Mutations in an antibody Fv directed at a glycine–tRNA ligase beta subunit

The target was the glycine–tRNA ligase beta subunit of Candidatus Pelagibacter sp., possibly a single domain of it.

Target sequence (residues unprefixed): MNNTTDPGLFINDYEKYLYTKILEIRKYFTSVNRDENYEKSLNILASSKKEIFDFFDNVIVNHEDESIKKNRLELLQMLCKTFDNYINFSSIESL

Starting Fv (heavy chain H: and light chain L:, each numbered sequentially): VH: EVQLQQSGPELVQPGASVKISCKTSGYTFTEQVTHWVKQSHGKSLEWIGGILPLLGIISYKQSFKDKATLTVDKSSSTAYMELNSLTSEDSAVYYCATGKPAYWGQGTLVTVSA VL: DILLTQSPAILSVSPGERVSFSCRASQSVGKYLHWFQQRINGSPRLLIEYTSNSVSGIPSRFSGSGSGTDFTLTINSVESEDIADYYCQQVDSIIRTFGSGTKLEIK

Predicted complex (target, then binder):
């Protein structure tokens, strides 16, 4: 797993919540049990909507501290790659 | 400086639709949720929903799911809310907002005439 | 949806008095509650974020307290420009909700 995001640089709880959720999504969708639990798949995707929404509602990526800003940009890249590889929100009816 | 500039007031007939615009500046539009809030005359604020342009994620309060449609135009940094099948109960001021929300538009008055 | 009940609906006080606004949630929202002021013909204005955190540009006479289900906004010494409606909002749920509001009147 290529993860350049450093959780030690998080200064906002919403960074931690999003990061943890991304890891949960990646772990779930790389497991062999995904297809056997459709309801769990929907629940994980639905809950990720909350963590994503809350992050962008409470965190400004363009922080004045360059190391924090860079780390937030890395977190965004991690999120966007996870979307590209594992998540299609347009196919989820309850979203 | 963060600004949200809403379209002007609307006077419409029952059964019609209206589309309110919210043009934004002073922040990265795609990386913030745009919220929409209804306020009927003399009444409380009511959250309608929110949209995150970066990922196309939309959330609605259940009571507005069949009433409101949220969209964005990323190239113009503009959010839109369309209200359909208008009744007198839809007469209100509608706000767009962003941040916690710390930044609010000026509001758009929608009046549905009998 | 998380219901926020504000009480009382109307507060009427004299300048200089201390006033408190109550907001009660139907379930715990932790500290994820904001307070807003809305003057007549104005847009809502964020006063207090995350229960008790100050907001830049807001007078120090405004403070917030509480947690879980019970929250209080306090104005230490009310001024005439504080005439407004006051709303709480929870942001613990993706479905945000506002309280019913409290109108502050100043004698």

All structures and effects described here came from a prediction model rather than measurement, and real binding may differ.

Round 1. Mutation of H:Glu31 to Leu in CDR-H1 was predicted to leave affinity essentially as it was. The glutamate had rested against target Phe56, and the leucine also reached Val61 and Leu76. Although a nonpolar side chain suited this hydrophobic patch, the added contacts brought no evident advantage. The starting design remained the parent sequence.

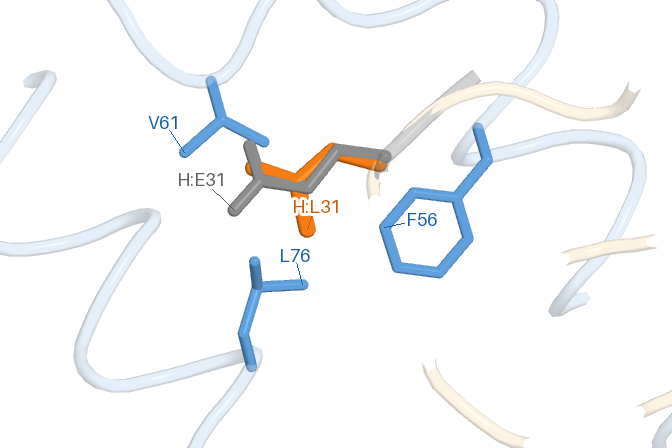
H:Glu31 to Leu beside target Phe56, Val61 and Leu76, with the old side chain in gray, the new one in orange and target residues in blue. Each close-up shows one of several predicted models, with close polar atoms joined by dashes; some don't hold up in repeat predictions, and the text doesn't count them.

Round 2. For modelled binding, L:Val91 to Ile in CDR-L3 was beneficial. The valine had only grazed target Asp54, whereas the isoleucine also came close to Tyr14 and Asn58. These contacts were all marginal, but the extra methylene group may have filled a small gap at the interface. The variant became the parent sequence.

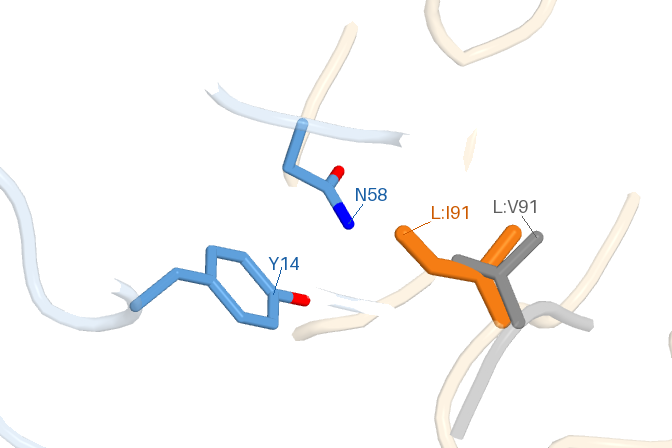
L:Val91 to Ile, shown with target Tyr14 and Asn58.

Round 3. L:Tyr50 to Ser (CDR-L2) with L:Arg96 to Val (CDR-L3) was predicted to be strongly affinity-reducing. The tyrosine had lain against target Tyr14 and hydrogen-bonded to Asn58, while the arginine had touched Phe53 and formed salt bridges with Asp54 and Asp57. Neither short replacement held a stable contact, and H:His35 lost its packing against Phe53 and Asp57. Leaving the aspartates without a positive partner was probably costly, though the mutations were not tested separately. Both were discarded.

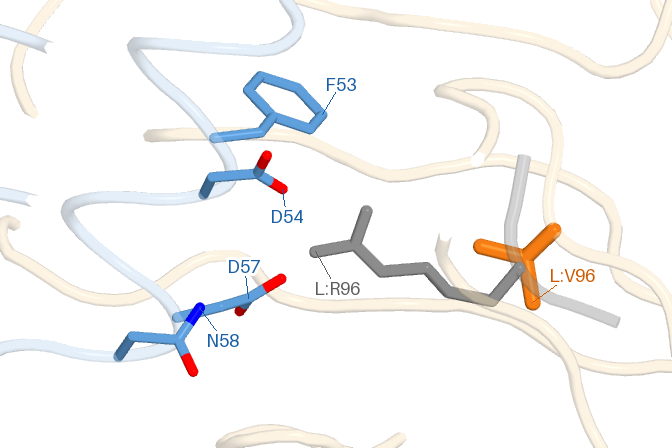
L:Arg96 to Val, shown with target Phe53, Asp54, Asp57 and Asn58.

Round 4. Combining H:Glu31 to Gln with L:Ile94 to Ala (CDR-L3) greatly weakened predicted affinity. The glutamine kept the contact with target Phe56 and added Leu76. The isoleucine had spanned Lys49, Lys50 and Phe53 on a target helix, but alanine reached only Lys50. Loss of nonpolar cover over the ring and the lysine stems seemed the likelier cause, although the pairing left this unproven. The parent sequence was kept.

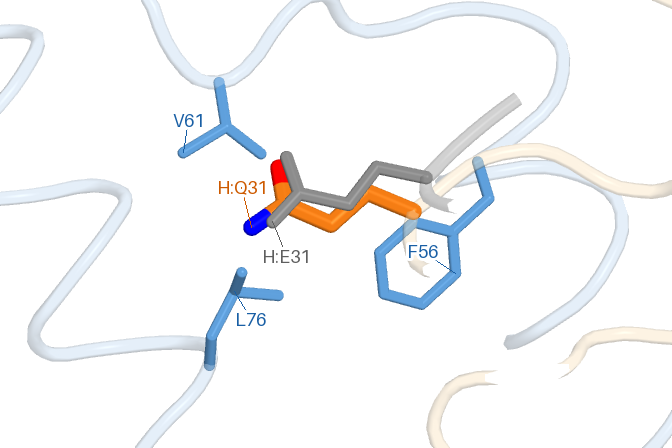
H:Glu31 to Gln, shown with target Phe56, Val61 and Leu76.

Round 5. H:Lys100 to Leu (CDR-H3) together with L:Tyr50 to Gln was harmful to computed binding. The leucine preserved the main-chain hydrogen bond to target Asp57 and gained contact with Asn58, but removed a positive charge near an acidic surface. The glutamine merely brushed Tyr14 and Asn58, lacking the tyrosine's ring packing and hydrogen bond. Either change could have been responsible, and neither was retained.

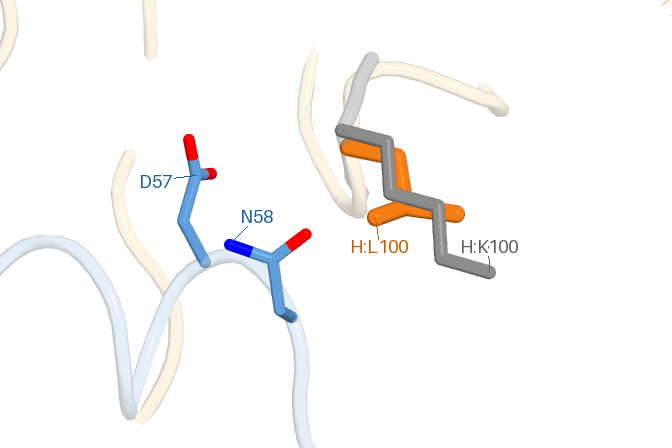
H:Lys100 to Leu, shown with target Asp57 and Asn58.

Round 6. In the model, H:His35 to Arg (CDR-H1) with H:Ile57 to Lys (CDR-H2) was severely affinity-reducing. The histidine had touched target Phe53 and hydrogen-bonded to Asp57, and the isoleucine had sat among Lys49, Ile52, Phe53 and Phe89. The variant could not be placed reliably on the target, so its contacts were unknown. Arginine may have been too long for its site, and lysine would have brought charge into a largely nonpolar patch beside Lys49. The pair was dropped.

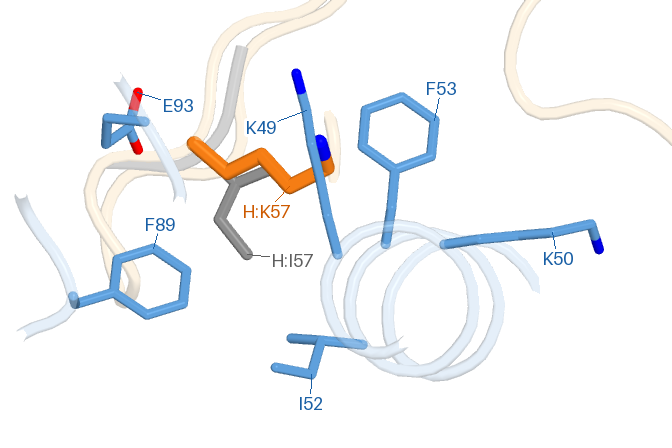
H:Ile57 to Lys, overlaid on the parent sequence's pose, with target Lys49, Lys50, Ile52, Phe53, Phe89 and Glu93.

Round 7. H:Leu52 to Val (CDR-H2) plus L:Ile94 to Leu improved predicted affinity. H:Val52 contacted target Phe53 as well as Phe56, the leucine's former partner, while L:Leu94 still covered Lys49, Lys50 and Phe53. Nearby, H:Val33 gained a main-chain hydrogen bond with Phe56, H:Glu31 traded Phe56 for Val61, and H:Ile57 lost Phe53. The smaller valine may have let the heavy chain settle differently against the helix, but neither mutation could be credited alone. Both entered the parent sequence.

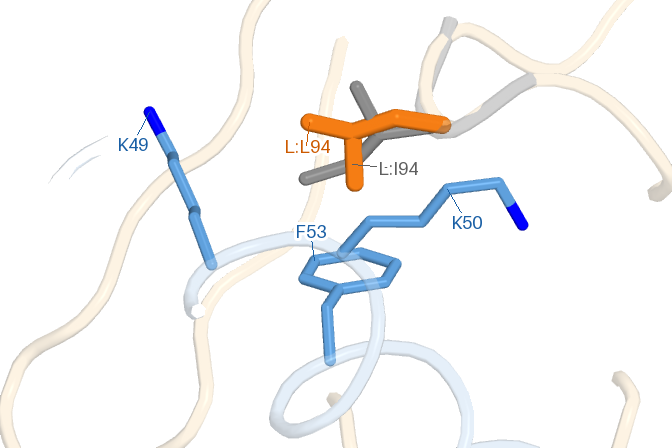
L:Ile94 to Leu, shown with target Lys49, Lys50 and Phe53.

Round 8. For expected binding, H:Leu54 to Met (CDR-H2) with L:Ile91 to Leu was inconsequential. The flexible methionine stayed on target Phe56 and extended to Leu76, which H:Glu31 ceased to touch. L:Leu91 remained at the fringe of Tyr14 and Asn58 but no longer approached Asp54, and L:Tyr50 lost its packing with Tyr14. Gains and losses may have balanced, and the parent sequence was unchanged.

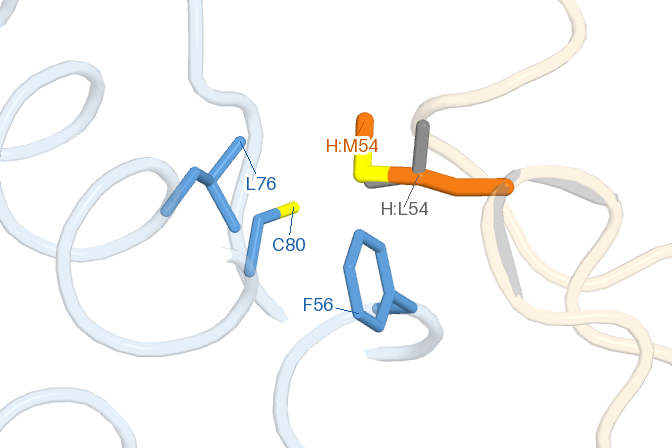
H:Leu54 to Met, shown with target Phe56, Leu76 and Cys80.

Round 9. H:Ser59 to Thr in CDR-H2 was predicted to be affinity-neutral. Both small hydroxyl-bearing residues lay against target Phe53. The added methyl group was apparently accommodated but found no new partner, and the serine was kept.

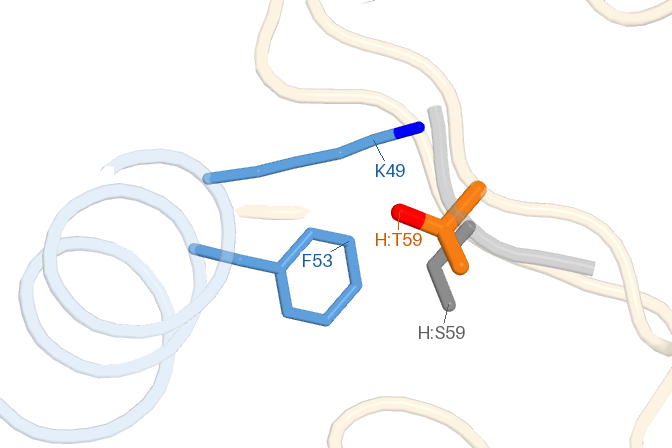
H:Ser59 to Thr, shown with target Lys49 and Phe53.

Round 10. H:Leu54 to Ile and H:Leu55 to Tyr, both in CDR-H2, left modelled affinity about the same. The isoleucine maintained contact with target Phe56. The tyrosine kept Phe89 and exchanged Leu79 for Phe56 and Cys80. This hydrophobic surface thus seemed to have room for an aromatic ring without rewarding it. Neither mutation was carried forward.

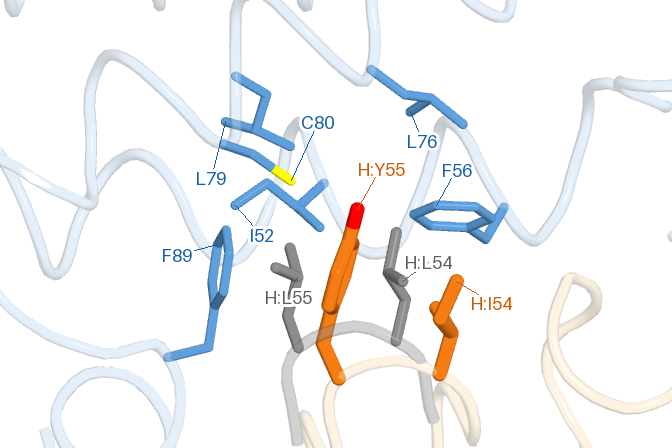
H:Leu55 to Tyr and H:Leu54 to Ile, shown with target Ile52, Phe56, Leu76, Leu79, Cys80 and Phe89.

Round 11. H:Glu31 to Leu, this time with H:Leu55 to Thr, benefited predicted binding. H:Leu31 added target Phe56 to the glutamate's contacts with Val61 and Leu76, giving that patch a fully nonpolar partner. H:Thr55 retained Phe89 but gave up Leu79, and H:Thr28 gained a hydrogen bond to Asn62 in a target loop. Because H:Leu31 alone had made little difference in round 1, the gain may have depended on the threonine or on the mutations adopted since. This variant became the parent sequence.

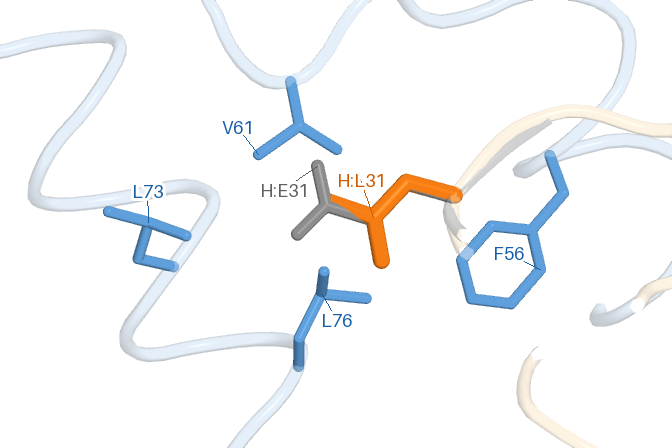
H:Glu31 to Leu, shown with target Phe56, Val61, Leu73 and Leu76.

Round 12. H:Ile57 to Val with L:Asp92 to Gly (CDR-L3) was computed to be affinity-neutral. The valine kept target Lys49 and touched Phe53 in place of Ile52 and Phe89. The hydrogen bond from L:Asp92 to Lys50 used the binder's main chain and survived with glycine, suggesting that the carboxylate contributed little. The parent sequence stood.

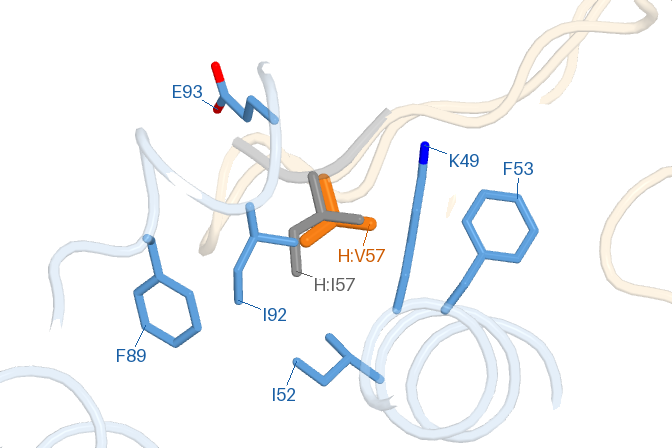
H:Ile57 to Val, shown with target Lys49, Ile52, Phe53, Phe89, Ile92 and Glu93.

Round 13. H:Gly56 to Glu and H:Ile58 to Val, both in CDR-H2, together had little effect on predicted affinity. Like the glycine, the glutamate only skirted target Glu93, probably too loosely for much charge repulsion. The valine lost the isoleucine's contact with Glu93 but preserved the main-chain hydrogen bond to Lys49. The mutations were not adopted.

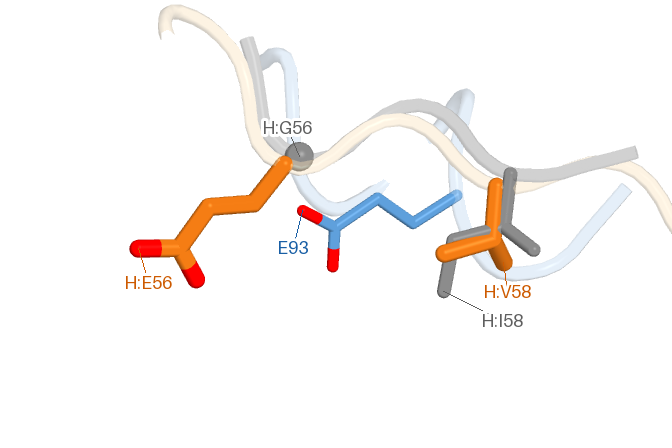
H:Ile58 to Val and H:Gly56 to Glu, shown with target Glu93.

Round 14. For modelled binding, H:Gly50 to Ile with H:Gly56 to Leu, again in CDR-H2, was very harmful. H:Ile50 pressed against target Phe53, which the glycine had scarcely reached, while H:Leu56 stayed peripheral to Glu93. H:Val33 lost both its Phe53 contact and its main-chain bond with Phe56, and H:Leu31 also parted from Phe56. Since H:Gly56 had accepted a side chain in round 13, crowding by H:Ile50 was the more plausible cause, though it was not isolated. Both glycines were kept.

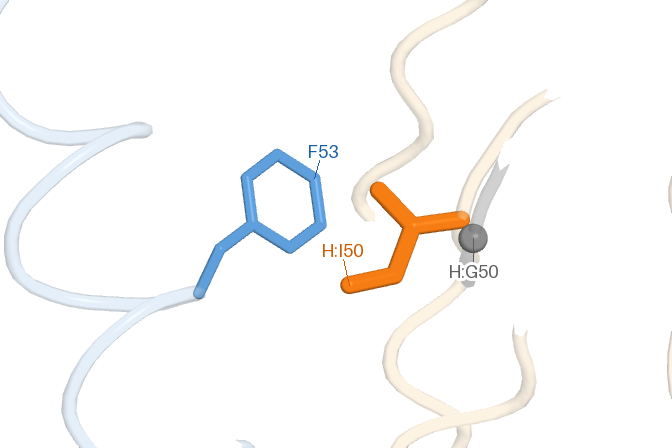
H:Gly50 to Ile, shown with target Phe53.

Round 15. H:Gln32 to Asn (CDR-H1) with L:Tyr32 to Phe (CDR-L1) was expected to be affinity-neutral. The glutamine had been at the margin of target Phe56 and Ile60, and the shorter asparagine brushed only Phe56. Phenylalanine met Tyr14 as the tyrosine had, implying that the hydroxyl was dispensable. The parent sequence was retained.

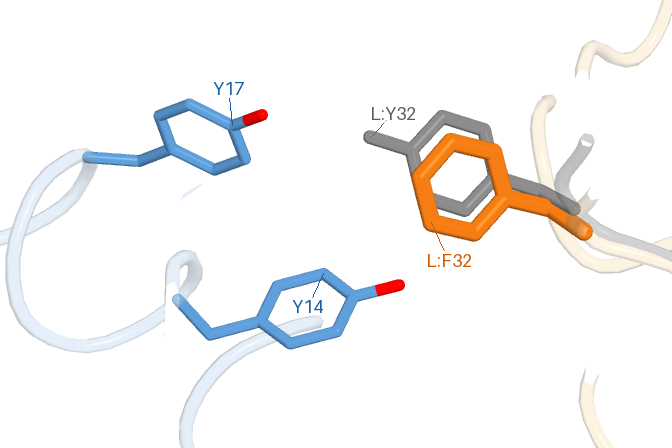
L:Tyr32 to Phe, shown with target Tyr14 and Tyr17.

Round 16. H:Thr28 to Val (CDR-H1) with H:Leu54 to Met left predicted affinity roughly unchanged. Lacking a hydroxyl, the valine lost the hydrogen bond to target Asn62 and touched target Leu95 instead. The methionine added Ile87 and Ile92 to its Phe56 contact, and L:Tyr50 regained packing with Tyr14. The new nonpolar contacts may simply have offset the lost bond, and neither mutation was kept.

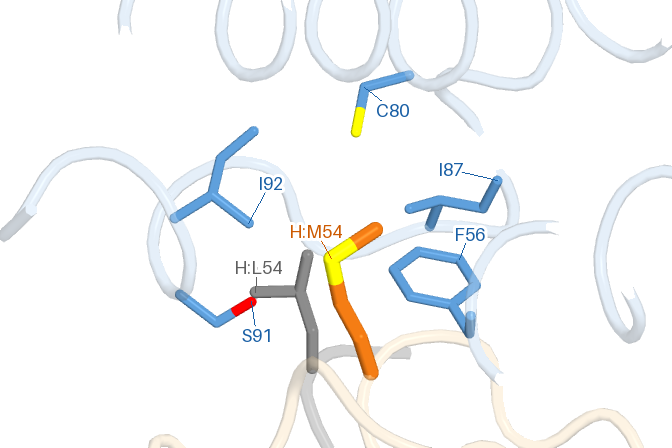
H:Leu54 to Met, shown with target Phe56, Cys80, Ile87, Ser91 and Ile92.

The best design overall came from round 11 and carried H:Glu31 to Leu, H:Leu52 to Val, H:Leu55 to Thr, L:Val91 to Ile and L:Ile94 to Leu. It was predicted to bind far better than the starting Fv, with a confidently modelled interface.

Final Fv: VH: EVQLQQSGPELVQPGASVKISCKTSGYTFTLQVTHWVKQSHGKSLEWIGGIVPLTGIISYKQSFKDKATLTVDKSSSTAYMELNSLTSEDSAVYYCATGKPAYWGQGTLVTVSA VL: DILLTQSPAILSVSPGERVSFSCRASQSVGKYLHWFQQRINGSPRLLIEYTSNSVSGIPSRFSGSGSGTDFTLTINSVESEDIADYYCQQIDSLIRTFGSGTKLEIK

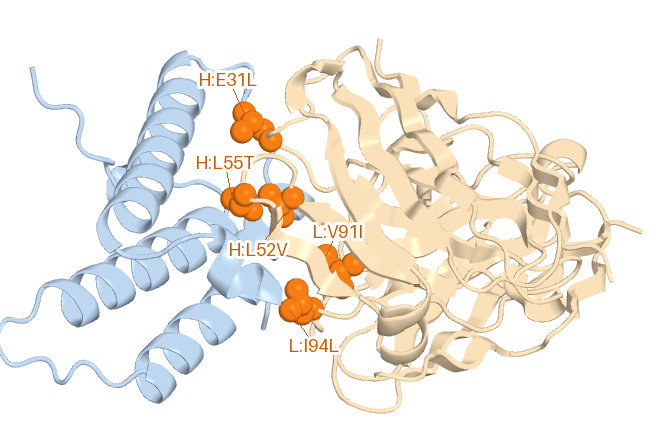
The final complex, with the target in pale blue, the binder in pale orange and side chains that differ from the start as orange spheres.

Taken together, the predictions favored a binder that covered the target helix from Lys49 to Asn58. Its aromatic residues, Phe53 and Phe56, were best served by aliphatic side chains at H:Leu31, H:Val33, H:Val52, H:Leu54 and L:Leu94, with H:Ile57 beside Ile52 and Phe89. Its acidic residues were met by the positive charge of L:Arg96, bridging Asp54 and Asp57, and by a hydrogen bond from H:His35 to Asp57. Near Tyr14 and Asn58, the favored residues were an aromatic ring at L:Tyr32, the hydrogen-bonding L:Tyr50 and the modestly enlarged L:Ile91. Side-chain identity seemed less important at H:Ile58 and L:Asp92, which bonded through their main chains.

The predictions disfavored variants that shortened L:Arg96 or L:Ile94, replaced L:Tyr50, put long cationic residues at H:His35 and H:Ile57, or added bulk at H:Gly50, although each of these warnings rested on paired mutations. Extra hydrophobic contacts alone were often neutral. The designs with the best predicted binding made small adjustments of fit while leaving the charged and hydrogen-bonded center intact.